Scientist: The target is a DUF4440 domain-containing protein from Actinacidiphila, possibly just one domain of it: MGMDQVALEAALHDAEQRLQAAVRAGDAQELDRLLDDRVIYTGPDGSTMTKEEDLGAHRSRALAVEVFDQQDLHVTVVDSTGITRVLARLEGTAGGHPFKARLRYTRTWIHADGSWRVLAAHASAVPDLG

The starting binder is a nanobody, numbered sequentially along its chain: QVQLVESGGGSAQPGGSLRLSCAVSGSLLNLSAIGWFRQAPGKQRELVARIRRKGGIINYADSVKGRFTISRDNGWNTVYLQSNSLKPEDSAVYYCNVKEFFGSISIFIDYWGQGTQVTVSS

Predicted complex (target, then binder):
């Protein structure tokens, strides 16, 4: 028997926070635990990335996230499926280049074996308001 | 440190050919696409040709289709642009470009070479 709806939502909220913290820390071991092996990231231009490619970026220190300011986090749970949506402002370096971005993330999660893992992710760039 | 160095530019007669090369050094674990852009005086930089790593999809600008051919080596360390049937409107600085994708934060980084001049006499 699984957790009730409120508990599953709280656990998903916590899982999203752990994911963001792991990205900030470059913690590939924690990312490995939070990502389903089948996960595919899709970027704004349709480019894709697998779990192992993403972990490689963190392990190589090619990506360093210094600011990850979430503005809202919305959590939806239906049975074993979870969806997180978050608007975030990010700053850091990627491939030795500084970046600043404002993005809306949508992540689809699956609950199995007592934990939430990311199964799909997409982000859209959000233009700055004039 | 990723570095892109173009070569093979120069002058050509209308109808002539040039072969551009771009040497890519450094680690590119997250390479998403590699290609060529160009910029003529007073114009915006425009895509000429691009190869996406996933699926090998090639895109050409309409203005160069059938005349230009993009290719790369197996290791993604060199990209080429075979530019045939050159026209005066092909005169521009040609830039090599590599795009990296960092999926966990959905950020792209573009790397640019210093450019190589192509001049087609009128």

Where does it sit?

Colleague: Mostly its CDR3 loop lies against the target, between a strand-and-loop stretch from Tyr41 to Met49, a helix carrying Asp54 and His58, and a hydrophobic patch of Leu63, Leu90 and Phe99. All structures and binding effects here are computed, not measured. Each step is compared with the reference, the best design so far.

Scientist: What does Y111R do in CDR3?

Colleague: Tyr111 packs against target His97 and hydrogen-bonds to the backbone of Gly95. The replacement is predicted to be harmless, with no clear gain, so the reference stays. Arginine only grazes that area, but binder Leu29 reaches target Gly56 and binder Lys99 pairs with target Asp45, which may offset the loss.

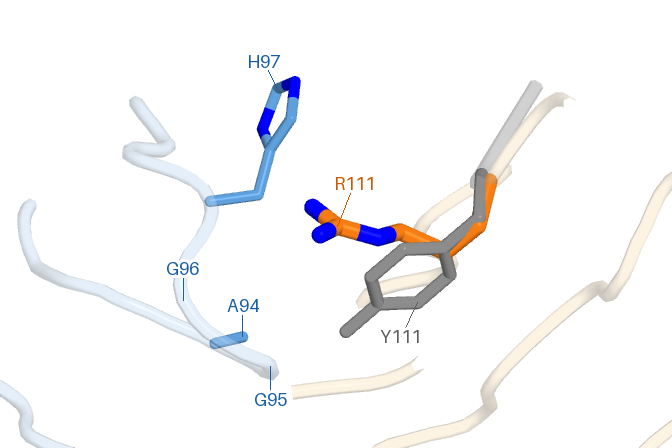
Y111R beside target Gly95 and His97, with the old side chain gray, the new one orange and target residues blue. Here and below, any dashes link polar atoms that lie close in one sampled model; a bond that most other predictions lack is treated as absent in the text.

Scientist: And N30I/K99F/F101V/I105V?

Colleague: In CDR1, Asn30 rests on target Met49. In CDR3, Lys99 brushes target Asp45, Phe101 covers target Gly43 and Ser47 to Met49, and Ile105 meets the hydrophobic patch. This is a far poorer predicted binder, with no reliable placement on the target. Losing the broad ring of Phe101 could matter, but the four replacements cannot be separated.

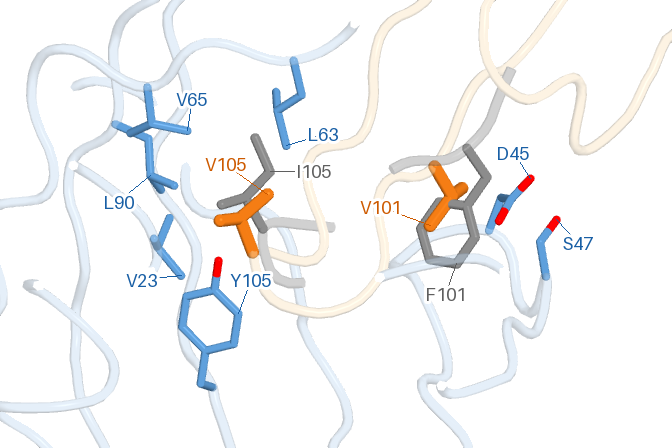
I105V and F101V with target Asp45, Ser47, Leu63, Val65 and Leu90.

Scientist: How about F108V alone?

Colleague: Phe108, in CDR3, lies against target Pro44, Asp45 and Ser47. The replacement is predicted to be helpful and enters the reference. Valine keeps the Asp45 contact, while target Tyr41 now packs with binder Phe101 instead of Ser104. Perhaps a less bulky side chain beside this tight turn lets CDR3 settle more comfortably.

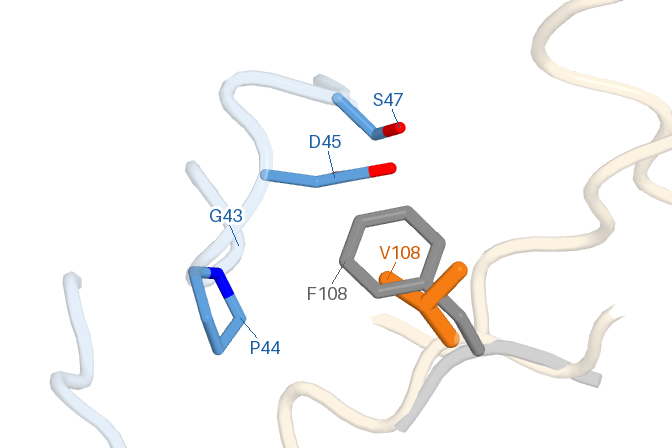
F108V with target Pro44, Asp45 and Ser47.

Scientist: What about four neighbors in CDR3, F102Y/G103S/S104N/I105L?

Colleague: Phe102 packs against target Ala62, Leu63 and Ala94, and Gly103 skims target Tyr41, Met49 and Asp54. Ser104 hydrogen-bonds to target Asp54 and His58, and Ile105 sits in the hydrophobic patch. The set is predicted to be very harmful, and the binder's position becomes uncertain. Each replacement looks modest, so this stretch probably needs a close fit of shape.

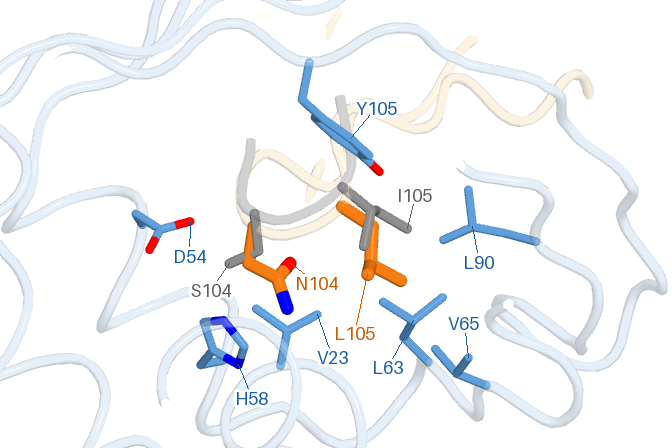
I105L and S104N with target Asp54, His58, Leu63 and Leu90.

Scientist: How does S32L/E100Q/F101M/G103T fare?

Colleague: Ser32, in CDR1, hydrogen-bonds to target Ser47, and Glu100 is just within reach of target Gly95. Phe101 spreads over target Tyr41 to Gly43 and Ser47 to Met49, with Gly103 alongside. The result is a much poorer predicted binder, without a trustworthy model of the complex. Removing a hydroxyl, losing a flat ring or crowding the glycine's space could each contribute.

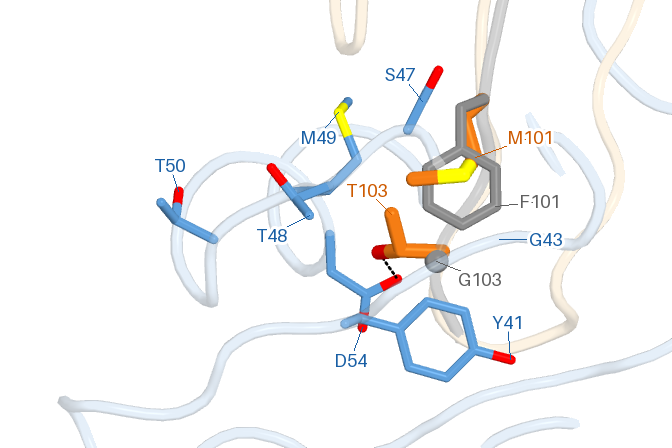
F101M and G103T with target Tyr41, Ser47, Met49 and Asp54.

Scientist: And S32Y/R52S/G103R/I105L?

Colleague: Arg52, in CDR2, hydrogen-bonds to the backbone of target Asp45. Ser32 holds target Ser47, Gly103 lies near target Met49, and Ile105 meets the hydrophobic patch. Together the replacements are predicted to be severely harmful, again leaving no dependable pose. This setback shares a replaced Gly103 with the previous two, suggesting little room there, though it never changes alone.

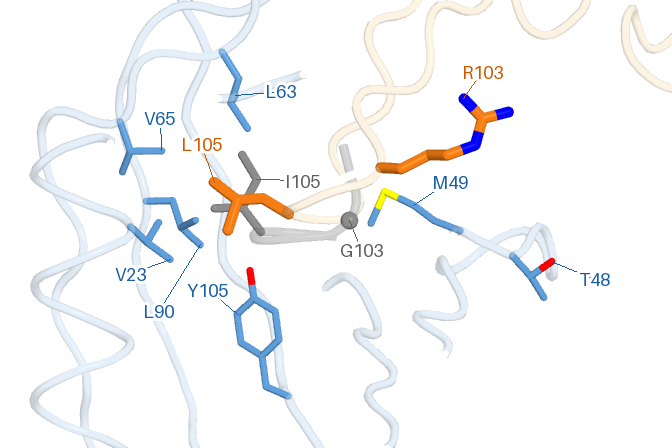
I105L and G103R with target Met49, Leu63, Val65 and Leu90.

Scientist: What happens with L29Y/I105V?

Colleague: Leu29, in CDR1, hardly reaches target Ser60. Ile105 packs against target Leu63, Val65, Leu90 and Phe99, and its backbone hydrogen-bonds to target Tyr105. The pair makes a better predicted binder and becomes the reference. Tyr29 lies on target Gly56, Ala57 and Ala62 and hydrogen-bonds to the backbone of Glu53 and Ala57. Val105 gives up Val65 but keeps the rest. Either replacement could be responsible, and valine here is evidently not enough to explain the earlier setback that included it.

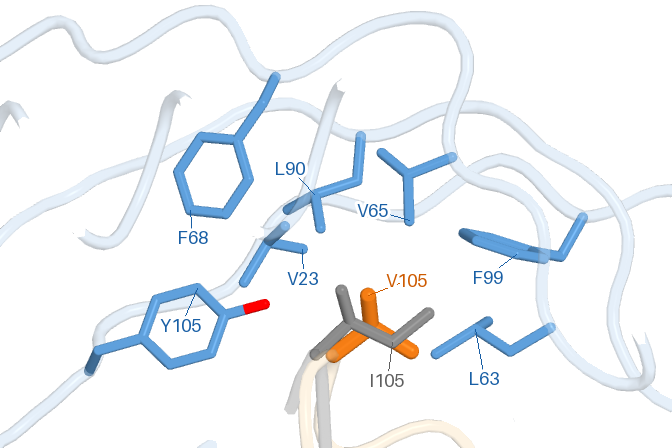
I105V with target Leu63, Val65, Leu90, Phe99 and Tyr105.

Scientist: What does R52Q/G103W give?

Colleague: Arg52 bonds to the backbone of target Asp45 and packs on Gly46, while Gly103 still skims target Tyr41, Met49 and Asp54. This pair is predicted to be strongly harmful. Gln52 makes no lasting contact. Trp103 packs against target Tyr41 and Met49, but binder Phe101 loses Tyr41, and the bonds from binder Ser32 to target Ser47 and binder Tyr29 to target Glu53 disappear. The large ring may displace its neighbors, though losing the arginine could matter too.

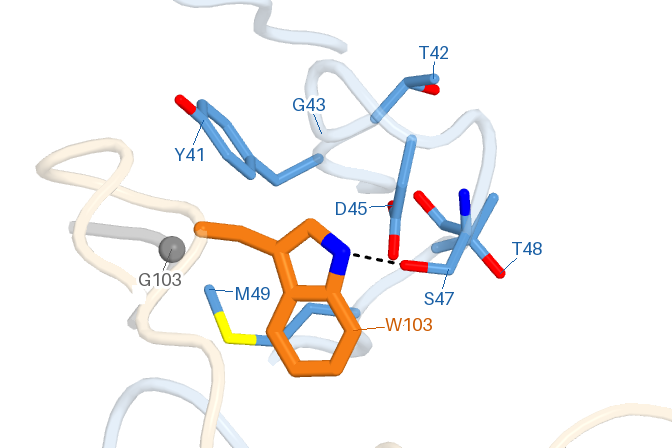
G103W with target Tyr41, Ser47, Thr48 and Met49.

Scientist: And Y29L/K99R/S106G/V108L?

Colleague: Tyr29 has its contacts around target Ala57, and Lys99 only brushes target Asp45. Ser106 lightly touches several target residues, including Pro44, Leu103 and Ala123, and Val108 packs on target Pro44 and Asp45. The combination is predicted to be helpful, and all four replacements carry forward.

Arg99 forms a salt bridge with target Asp45, and binder Arg52 now does too. Leu108 keeps the valine's partners, Gly106 makes little contact, and binder Val105 loses target Phe99. Two arginines around one carboxylate are a plausible source of the gain, though nothing isolates them. Leu29 gives up the tyrosine's contacts, so those appear dispensable here.

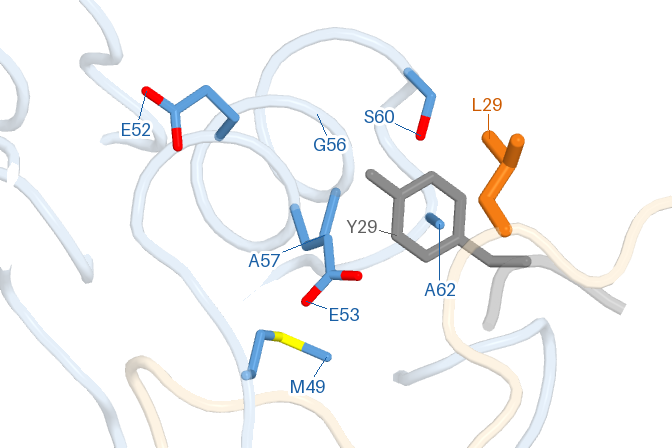
Y29L with target Glu53, Gly56, Ala57, Ser60 and Ala62.

Scientist: What about D110G in CDR3?

Colleague: Asp110 makes only glancing contact with target His97. The variant is a poorer predicted binder, so aspartate stays. Glycine has no steady target contact, but so small a loss hardly explains the result. The loop may become too flexible.

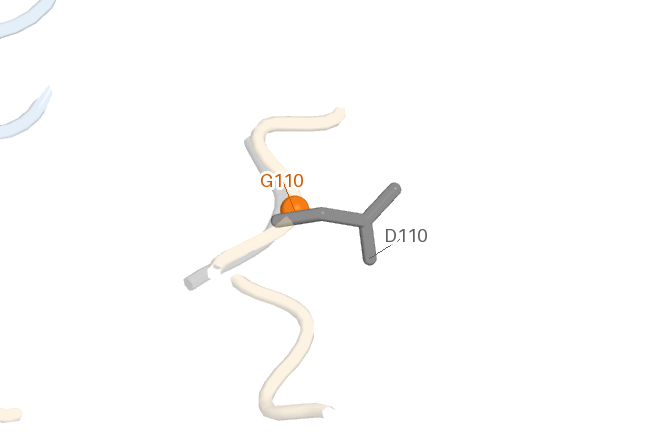
D110G, with no target residue close enough to be drawn.

Scientist: And its neighbor, I109V?

Colleague: Ile109 packs against target Ala94 and His97. Shortening it is predicted to be harmless, but brings no advantage, and the reference is unchanged. Valine keeps Ala94 and loses His97, suggesting that the latter contact contributes little.

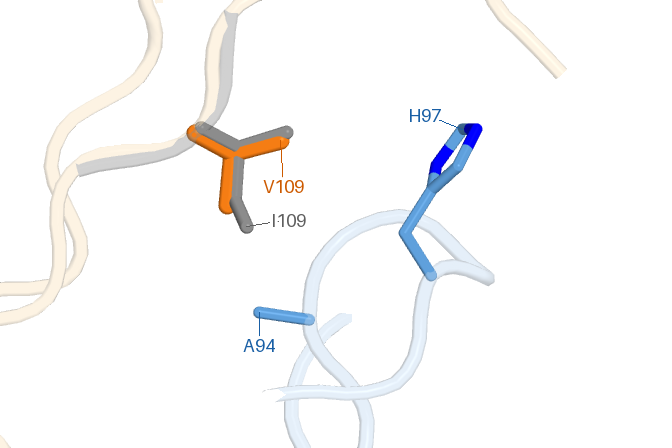
I109V with target Ala94 and His97.

Scientist: How does G55T do in CDR2?

Colleague: Gly55 has no regular partner on the target. The replacement is predicted to be neutral and is not kept. Threonine finds no partner either, so this position probably lies outside the working interface.

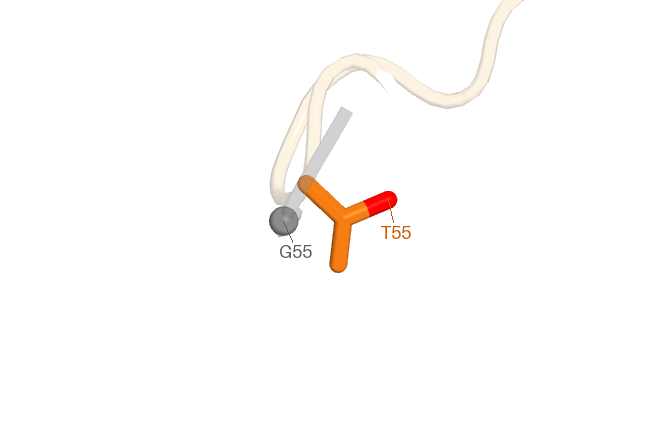
G55T, with no target residue near enough to appear.

Scientist: What of L29R/S32N/F102W/G106A?

Colleague: Leu29 grazes target Ser60, and Ser32 bonds to target Ser47. Phe102 packs against target Ala57, Ala62, Leu63 and Ala94, while Gly106 sits loosely by target Pro44, Leu103 and Ala123. The set is predicted to be harmful and is dropped.

Arg29 reaches target Gly56 and Ala57, Asn32 keeps the Ser47 bond, Trp102 adds target Gly95, and Ala106 still makes only light contact. However, binder Arg52 and Arg53 lose their salt bridges to target Asp45 and Glu53, and binder Tyr111 loses its bond to target Gly95. The added bulk may shift the binder enough to disturb its polar contacts.

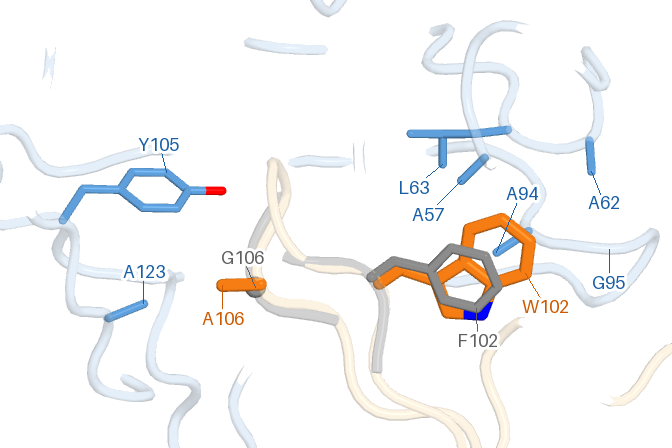
F102W and G106A with target Ala57, Ala62, Leu63, Ala94 and Ala123.

Scientist: What does R53S do by itself?

Colleague: Arg53, in CDR2, forms a salt bridge with target Glu53. The variant is about as good a predicted binder as the reference, which stands. Serine makes no steady contact, so this bridge seems expendable, perhaps because binder Lys54 pairs with the same glutamate.

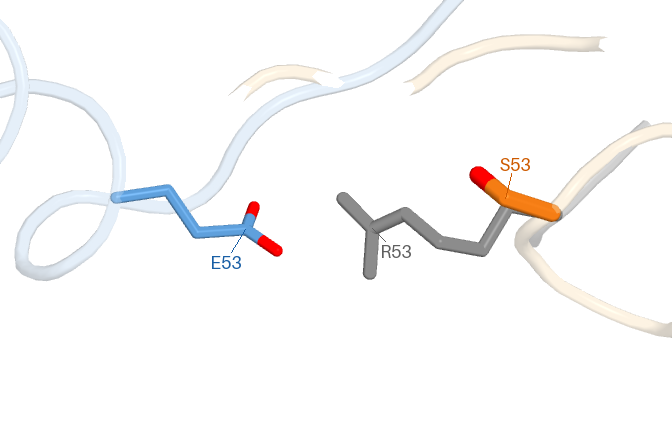
R53S with target Glu53.

Scientist: And K54H/G103W/V105I/I107Y?

Colleague: Lys54 has that salt bridge, and Gly103 lies near target Tyr41 and Met49. Val105 packs on target Leu63 and Leu90 and bonds through its backbone to target Tyr105. Ile107 rests on target Phe99. This is a far poorer predicted binder.

His54 hydrogen-bonds to target Glu53, Trp103 packs on target Tyr41, Met49, Ala121 and Ala123, and Tyr107 adds target Ala94. Ile105 regains target Phe99 but lacks the backbone bond. Binder Arg52 loses its salt bridge, and, as with the earlier Trp103 variant, binder Ser32 and Phe101 lose target Ser47 and Tyr41 respectively. That repetition points to crowding by tryptophan, without proving it.

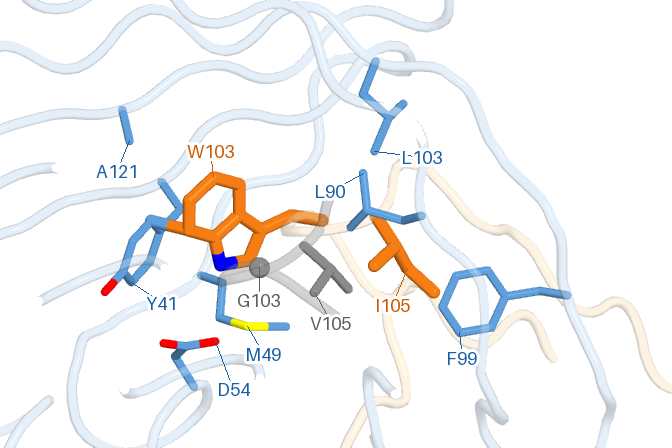
V105I and G103W with target Tyr41, Met49, Leu90, Phe99 and Ala121.

Scientist: Which design comes out best overall?

Colleague: The one carrying K99R/I105V/S106G/F108L relative to the start. It is a far better predicted binder, with a confidently modelled interface: QVQLVESGGGSAQPGGSLRLSCAVSGSLLNLSAIGWFRQAPGKQRELVARIRRKGGIINYADSVKGRFTISRDNGWNTVYLQSNSLKPEDSAVYYCNVREFFGSVGILIDYWGQGTQVTVSS

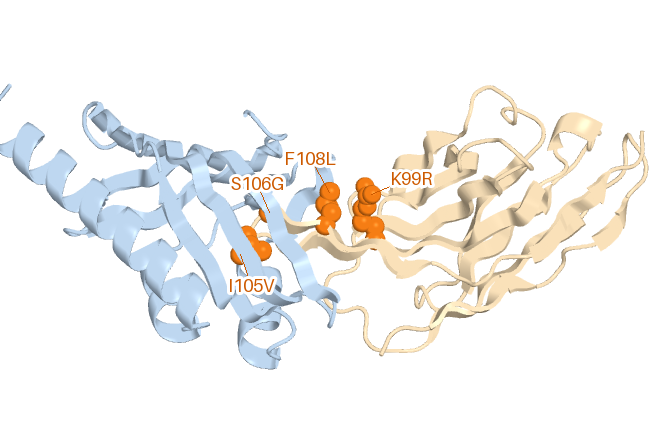
The final complex, with the target pale blue, the binder pale orange and side chains that differ from the start as orange spheres.

Scientist: So what does this target want from a binder?

Colleague: The predictions favor a closely fitting CDR3. The best design lays Phe101 across the target's Tyr41 to Met49 stretch and Phe102 against target Ala57, Leu63 and Ala94. Its small, polar Ser104 bonds to target Asp54 and His58, while branched, hydrophobic Val105 and Ile107 cover target Leu63, Leu90 and Phe99. At binder position 108, an aliphatic side chain looks preferable to phenylalanine.

Around that core, they favor binder arginines at 52 and 99 facing target Asp45, and a hydrogen bond from binder position 32 to target Ser47, though these are never tested singly. Binder positions 53, 55, 109 and 111 each tolerate the single replacement tried.

They argue against glycine in place of binder Asp110, and against any side chain at binder position 103, where every variant is a far poorer predicted binder, although always with other replacements present. Extra bulk that gains packing while breaking established polar contacts is also best avoided.